The target is an ATP-cone domain-containing protein from Candidatus Lokiarchaeota.

Target sequence: MFEEKIYDSLPEVHYKDKKSGIVKKDKFDPNRIYISLLKETELSEQDVEKITIDVFRFITSSNLKILTAPLIRELVSYTLSKFGFEIARLKNTRIGFPYKDLEEKFAESNDMDELKEFIYTGVIDEFKEVKKLIESSDNSN

Starting minibinder: NALRRIIKKIAKRYPDSPIVQAYIASNYPGAEGLYYIIAKIKNLLELLKILPDRSEKMKMFIELVEEMIEELEELLEEVEEEERRRRR

The two are predicted to dock like this:
Amino acid sequence: MFEEKIYDSLPEVHYKDKKSGIVKKDKFDPNRIYISLLKETELSEQDVEKITIDVFRFITSSNLKILTAPLIRELVSYTLSKFGFEIARLKNTRIGFPYKDLEEKFAESNDMDELKEFIYTGVIDEFKEVKKLIESSDNSN
Amino acid sequence: NALRRIIKKIAKRYPDSPIVQAYIASNYPGAEGLYYIIAKIKNLLELLKILPDRSEKMKMFIELVEEMIEELEELLEEVEEEERRRRR
């Protein structure tokens, strides 16, 4: 009973499902930050835990009710910079896709126009999704 | 009408530019959208510059990314000016 009320007080994360195009909502789960940092950066589990806890404390202390993936990434990025993990911060900054996808494309292609197009398409697509989610969140208040 | 004019101006100035094609595909997100795109690509540039890869391929790619940023910043200035004119 009490646990359900505490769980319901956590902020929601709004995101757009890529396949359906429909805005979906999940409860904020700091474990997703932990997993993402382990996969996308070279930080140790101990350092990833420190970052995840600090971001969680910020979110819970801020009275934010609605989150988006871009907002969470900005908070993670800020926290990474605060702890001096600049390489991890840059890797955590997505360019419309995980940075690892760009590394693979770079290794496969010697065509600079192909690489340029890959970057632009990914960043533009991410921007469209981010802007749509922010506009939906602002209307919801 | 104003949106159609902006589309024609951008397409005429940069007919074969992947930057222009990407901007058009975004449905013209305005200055805020370009600012976001530029910030993302600047972060990529920072990462590329600190990686240990010193190959000619990486040097060419860094120069490409620097050029992309310059072109987008020029486009941002044009979009900001157009937005100010429309707001008066």

All structures and outcomes here are computed rather than measured, with each effect judged by comparing how well the predicted interfaces rate.

## Mutant 1

K40H with M68W ranks lower than the starting design, which remains the reference, our best so far. In the start, binder K40 forms a salt bridge with target E126 and hydrogen-bonds to the R94 backbone, while binder M68 lies against target K116, I119 and Y120. The mutant cannot be placed reliably, so neither ring can be blamed individually.

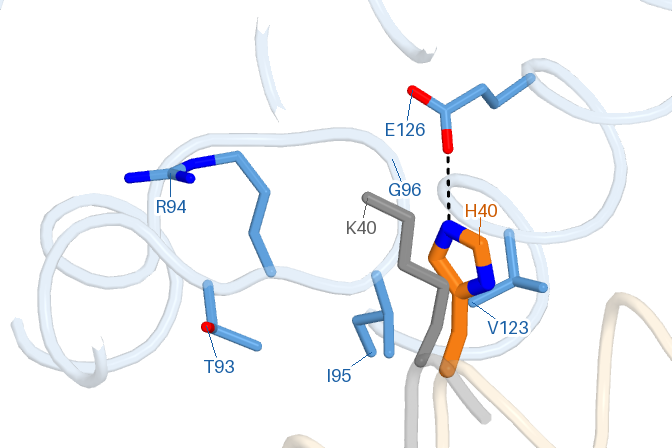
K40H near target R94 and E126, with the old side chain gray, the new one orange and target residues blue. Here and below, any dashes link polar atoms that lie close in one sampled model; the description keeps to bonds found in a majority of the models.

## Mutant 2

Y14L raises predicted affinity and becomes the reference. The loop tyrosine had no stable contact, whereas leucine packs against target S77 and R89. The binder repositions, bringing its A2, L3 and I6 onto target L64, L71 and F58. The smaller side chain probably lets the first helix settle onto this hydrophobic surface.

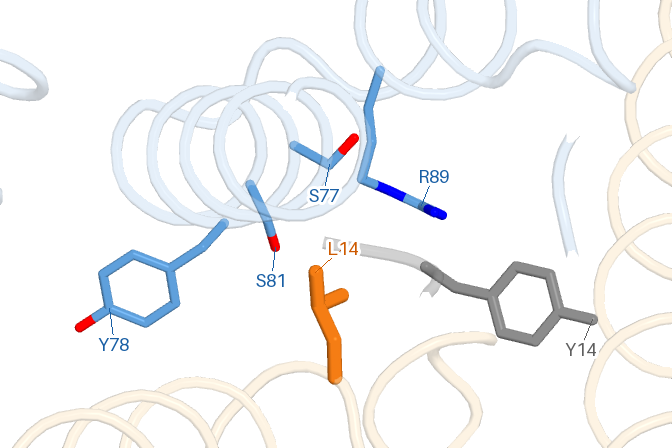
Y14L beside target S77, Y78, S81 and R89, with the old binder overlaid on the new pose.

## Mutant 3

Together, I6Q, L44Y, L51Q and F61L rank lower. Q6 gives up target F58 and L64, and L61 retains only F106 from the phenylalanine's broad hydrophobic patch. Y44 hydrogen-bonds to the target backbone around I95, and Q51 to target Y99, but the binder moves. The new bonds apparently do not repay the lost packing.

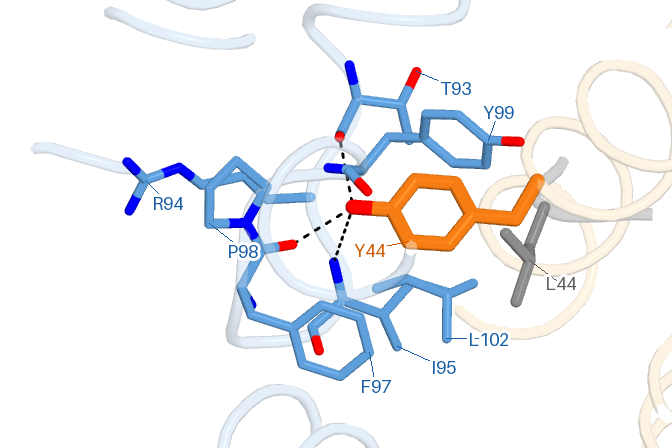
L44Y among target T93, I95, F97 and Y99.

## Mutant 4

Predicted affinity is much lower with L14A, Y23T, V65I and L72Y. Alanine no longer reaches target S77 and R89, and nearby binder R13 and S17 lose contacts too. T23 drops a marginal contact, while I65 and Y72 keep their partners. That points to position 14, though it is not isolated.

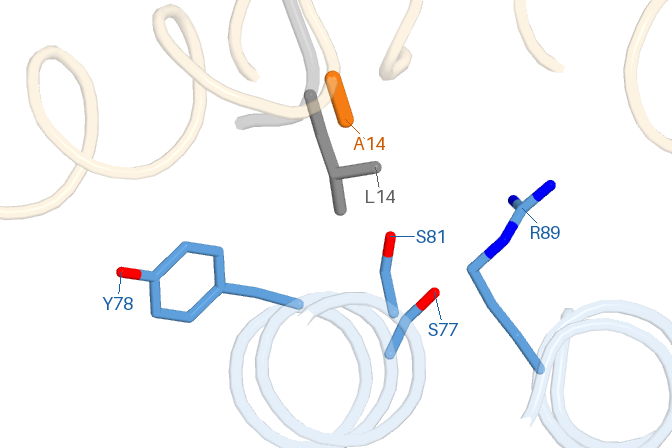
L14A facing target S77, Y78, S81 and R89.

## Mutant 5

S26R alone ranks lower. The serine grazed target I134, and the arginine finds no lasting partner. The binder's first helix also loses target L64, L71 and F58, a distant effect that the local contacts do not explain.

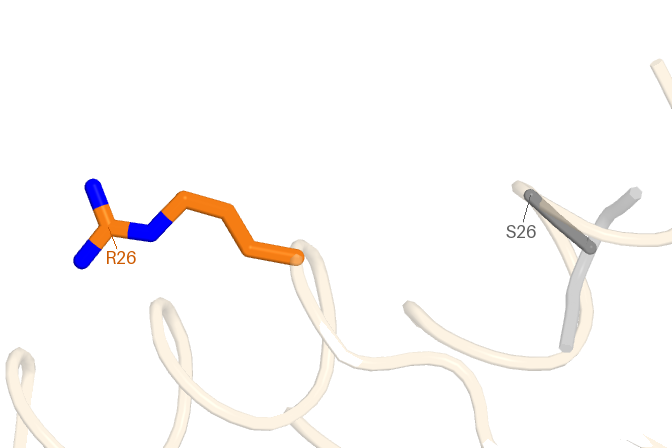
S26R with the old binder overlaid on the new pose and no target residue near enough to draw.

## Mutant 6

A2E, I19L, I24K and M60R give higher predicted affinity, and all four enter the reference. E2 adds a hydrogen bond to the backbone of target N63. L19 keeps target L71 and E74, adds L133, and bonds to E74 through its own backbone. K24 makes no stable contact, and R60 rests on target M112 as methionine did. Positions 2 and 19 are plausible contributors, but the credit cannot be divided.

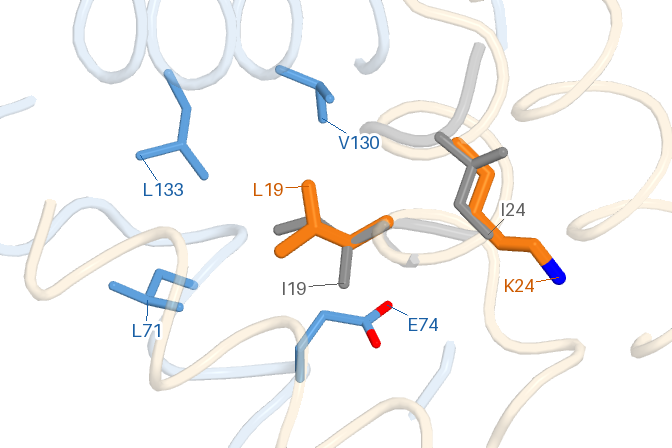
I19L and I24K, shown with target L71, E74, V130 and L133.

## Mutant 7

The combination R13E, L44F, M58F and L64I ranks lower. Binder E13 keeps the arginine's partners and adds a hydrogen bond to target S81, and binder F58 and I64 also keep theirs. F44, however, loses target I119, and binder K40 loses its bond to the T93 backbone. A rigid ring may fit this site less well than leucine.

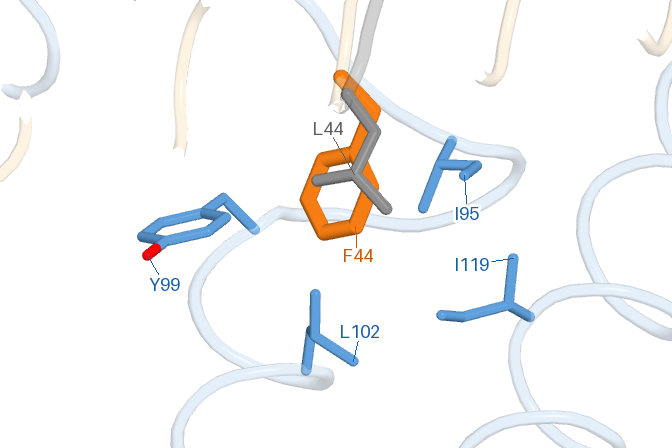
L44F against target I95, Y99, L102 and I119.

## Mutant 8

With N43H and L44Y, predicted affinity falls sharply. H43 lacks the asparagine's hydrogen bonds to target L90 and T93. Y44 again bonds to the target backbone but leaves I119, and far away binder E2 comes off the target. Every aromatic tried at 44 has lost I119, though always alongside other replacements.

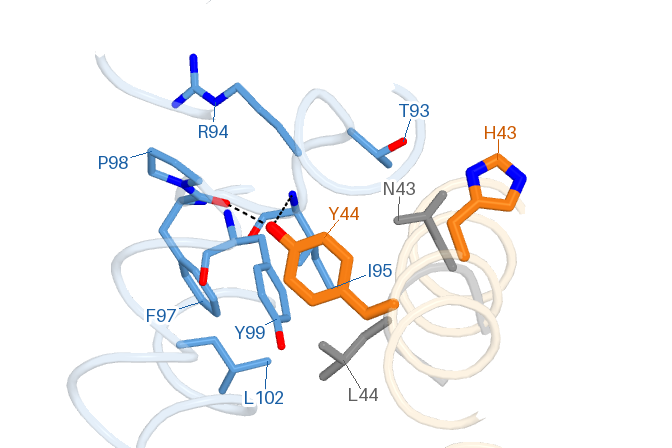
L44Y and N43H near target T93, I95, F97 and Y99.

## Mutant 9

R13I ranks about level with the reference and is not kept. Isoleucine holds target Y78 and K82 while losing S81, and binder K9 slips off Y78. The arginine's charge seems dispensable, with its aliphatic stem probably doing the work.

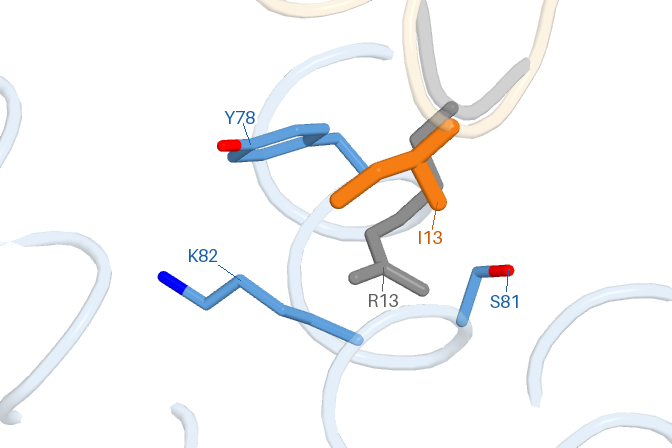
R13I beside target Y78, S81 and K82.

## Mutant 10

G30K with L51E ranks higher, giving a new reference. K30 has no stable target contact, and E51 trades packing on target Y99 for a position near the like-charged E103. Binder I41 regains target Y120, but the contacts do not really explain the gain. Replacing glycine may stabilize the binder's third helix.

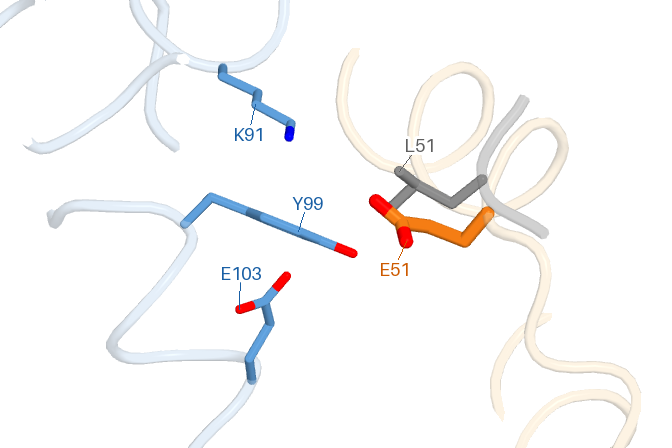
L51E near target K91, Y99 and E103.

## Mutant 11

I50W and L64W together rank far lower. Binder W50 loses target I87, and W64 leaves target M112 for I119 and Y120 while keeping K116. The binder is displaced and its E2 detaches, suggesting that one or both rings are too bulky for sites that suit aliphatic side chains.

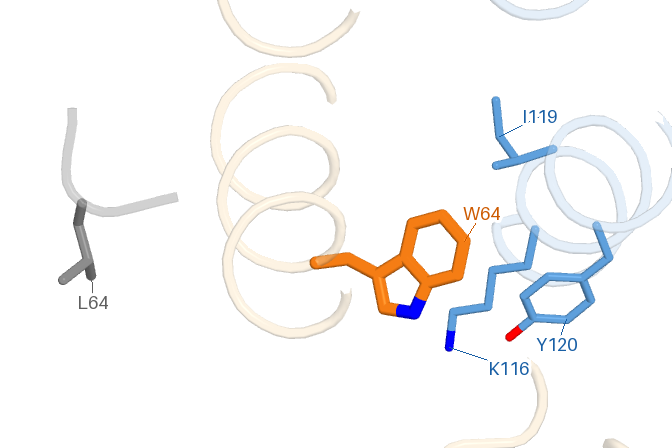
L64W by target K116, I119 and Y120, with the old binder overlaid on the new pose.

## Mutant 12

Predicted affinity is far lower for R13H, L19K, E51D and L72I. H13 loses target Y78, S81 and K82, and K19 loses E74, L133 and I134. D51 remains near target E103, and I72 stays on Y120. The two vacated sites are the likely cause, and lysine finds no salt bridge with E74 to make up for leucine's packing.

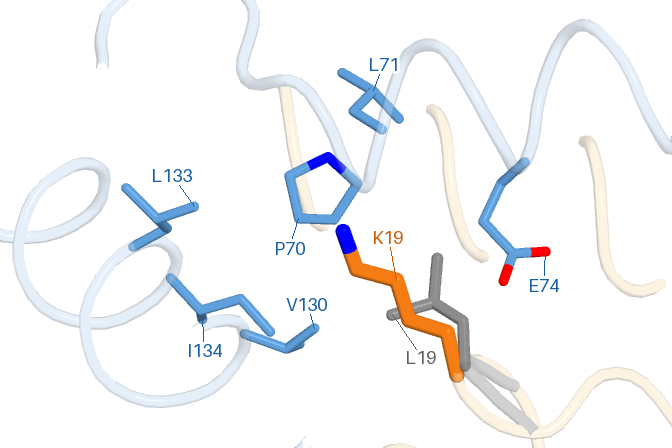
L19K near target E74, L133 and I134.

## Mutant 13

L3Y, L14V, K40Y and L48K drop the design far down the ranking. No reliable placement emerges, so we know only what is disturbed: three packing leucines, facing target L71 and L133, Y78 and R89, and Y99, plus the lysine that bridges to target E126. Both mutants with a ring at 40 lack a dependable pose, although neither isolates it.

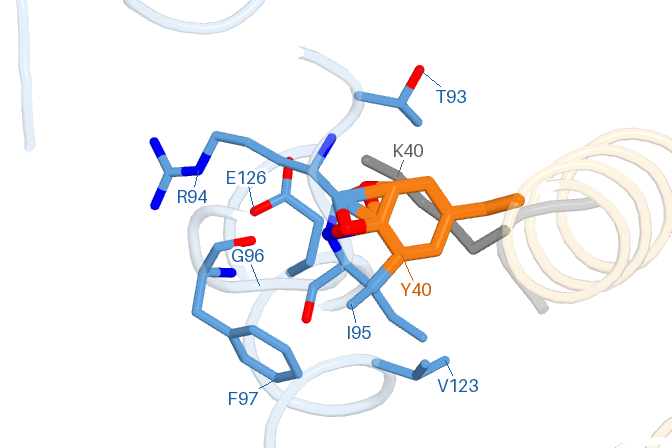
K40Y beside target T93, R94, V123 and E126.

## Mutant 14

S26R, tried again on the current reference, ranks higher and is carried forward. Where serine only brushed target I134 and D138, arginine now packs on I134, and binder I10 gains target E74. The same replacement ranked lower in mutant 5, so the intervening changes have presumably put this loop within useful reach.

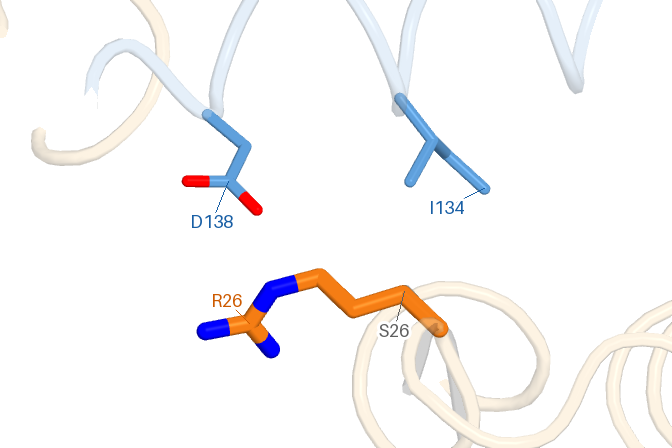
S26R next to target I134 and D138.

## Mutant 15

E2A leaves predicted affinity essentially unchanged, and the reference keeps E2. Alanine loses the backbone hydrogen bond to target N63 and only skims N63 and L64. That bond appears to be worth little here, which hints that the gain in mutant 6 came from its other replacements.

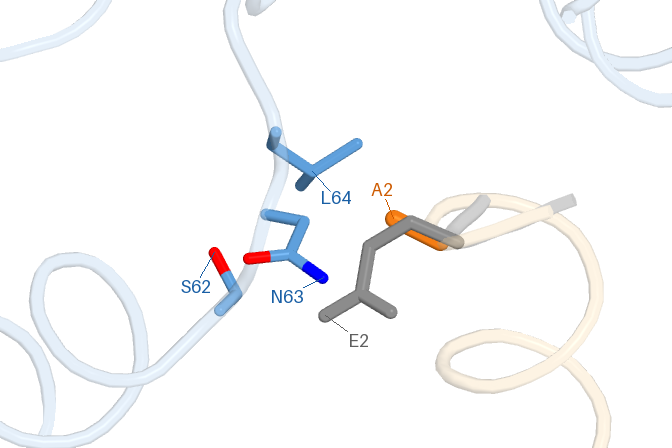
E2A alongside target S62, N63 and L64.

## Mutant 16

K40R, R60D, L64M and E71A rank much lower. R40 bridges to both target E74 and E126 but loses the T93 backbone bond. On the binder's fourth helix, D60 and M64 largely release target M112, and A71 cannot form the salt bridge to target K116. These losses may outweigh the extra bridge, or arginine may itself fit poorly.

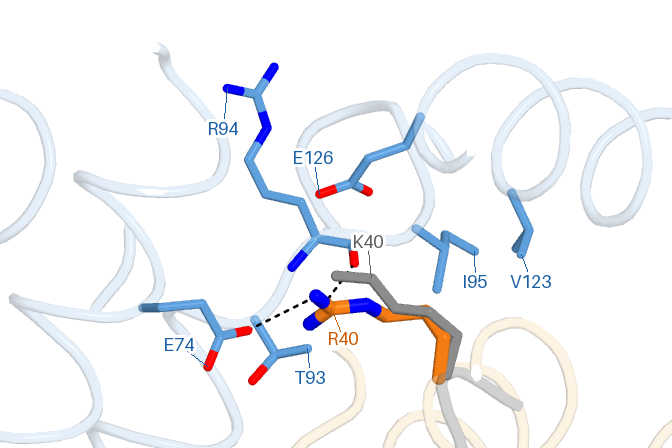
K40R among target E74, T93, R94 and E126.

## Mutant 17

Y36L by itself lowers predicted affinity greatly. The tyrosine packs on target V123, F127 and V130 and hydrogen-bonds to E126, whereas leucine makes only glancing contact with E126. Binder R4 also loses target S137 and D138. Hydrophobicity alone is evidently not enough, and the site probably needs the ring's reach, its hydroxyl, or both.

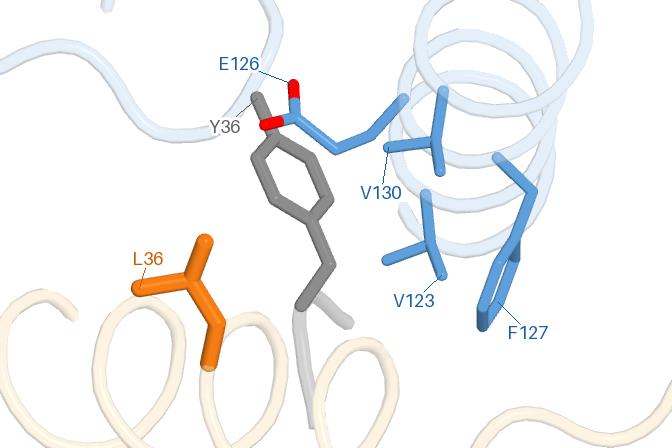
Y36L facing target V123, E126, F127 and V130.

## Mutant 18

L19F ranks about the same, so leucine stays. Phenylalanine keeps target E74, L133 and I134 and adds V130, while binder S17 loses its hydrogen bond to E74. The site seems to have room for a ring without rewarding it.

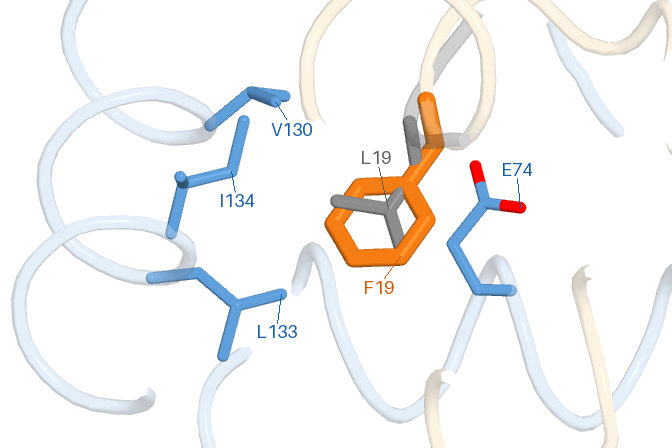
L19F against target E74, V130, L133 and I134.

## Mutant 19

For L14E, L19I, N43Q and F61L, predicted affinity is much lower. The binder takes a different pose, with E14 pairing with target K128 and I19 moving to Y120 and I124. Q43 loses target L90, and L61 keeps only F106 and L115. Putting a charge at the packed position 14 while shrinking 61 plausibly loosens two anchors at once.

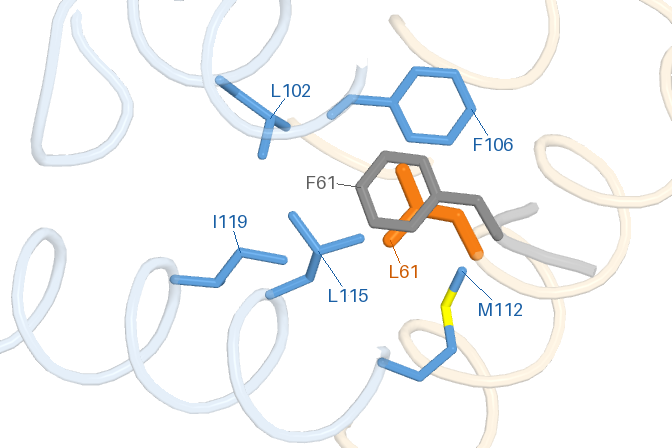
F61L among target L102, F106, M112, L115 and I119.

## The resulting design

The best design is mutant 14, carrying A2E, Y14L, I19L, I24K, S26R, G30K, L51E and M60R. It ranks far higher than the start, and its interface is predicted with confidence.

Final sequence: NELRRIIKKIAKRLPDSPLVQAYKARNYPKAEGLYYIIAKIKNLLELLKIEPDRSEKMKRFIELVEEMIEELEELLEEVEEEERRRRR

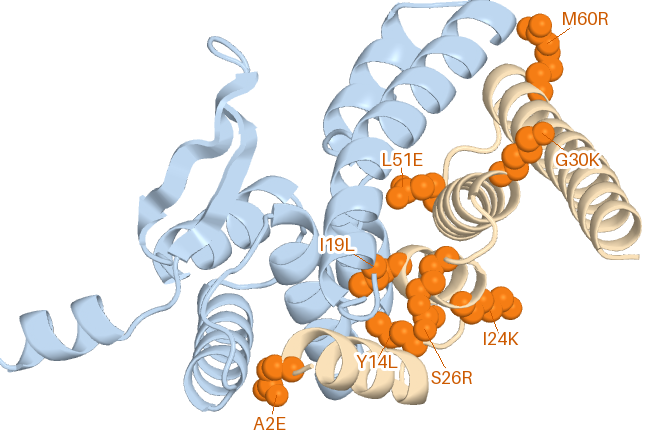
The final complex, with the target pale blue, the binder pale orange and side chains that differ from the start as orange spheres.

The predictions favor a broad hydrophobic interface with a few well-placed polar bonds. The clearest single-replacement evidence supports tyrosine at binder position 36, against target V123, E126, F127 and V130, and leucine at 14, against target S77, Y78, S81 and R89. Arginine at 26 helps only in the later background, where it reaches target I134. Binder position 19 accepts leucine or phenylalanine against target L133 and I134, position 13 accepts arginine or isoleucine against Y78, and position 2 takes glutamate or alanine.

Combined replacements suggest, less firmly, keeping binder K40 for target E126 and the T93 and R94 backbone, L44 for I95, Y99, L102 and I119, and F61 for the patch around F106 and M112. The same holds for aliphatic side chains at binder positions 3, 6, 50 and 64. The predictions disfavor leucine at 36 and, with that same caution, rings at 40 or 44, tryptophan at 50 or 64, charges at 14 or 19, and smaller side chains at 14 or 61. In these models, extra hydrogen bonds and salt bridges seldom make up for lost packing.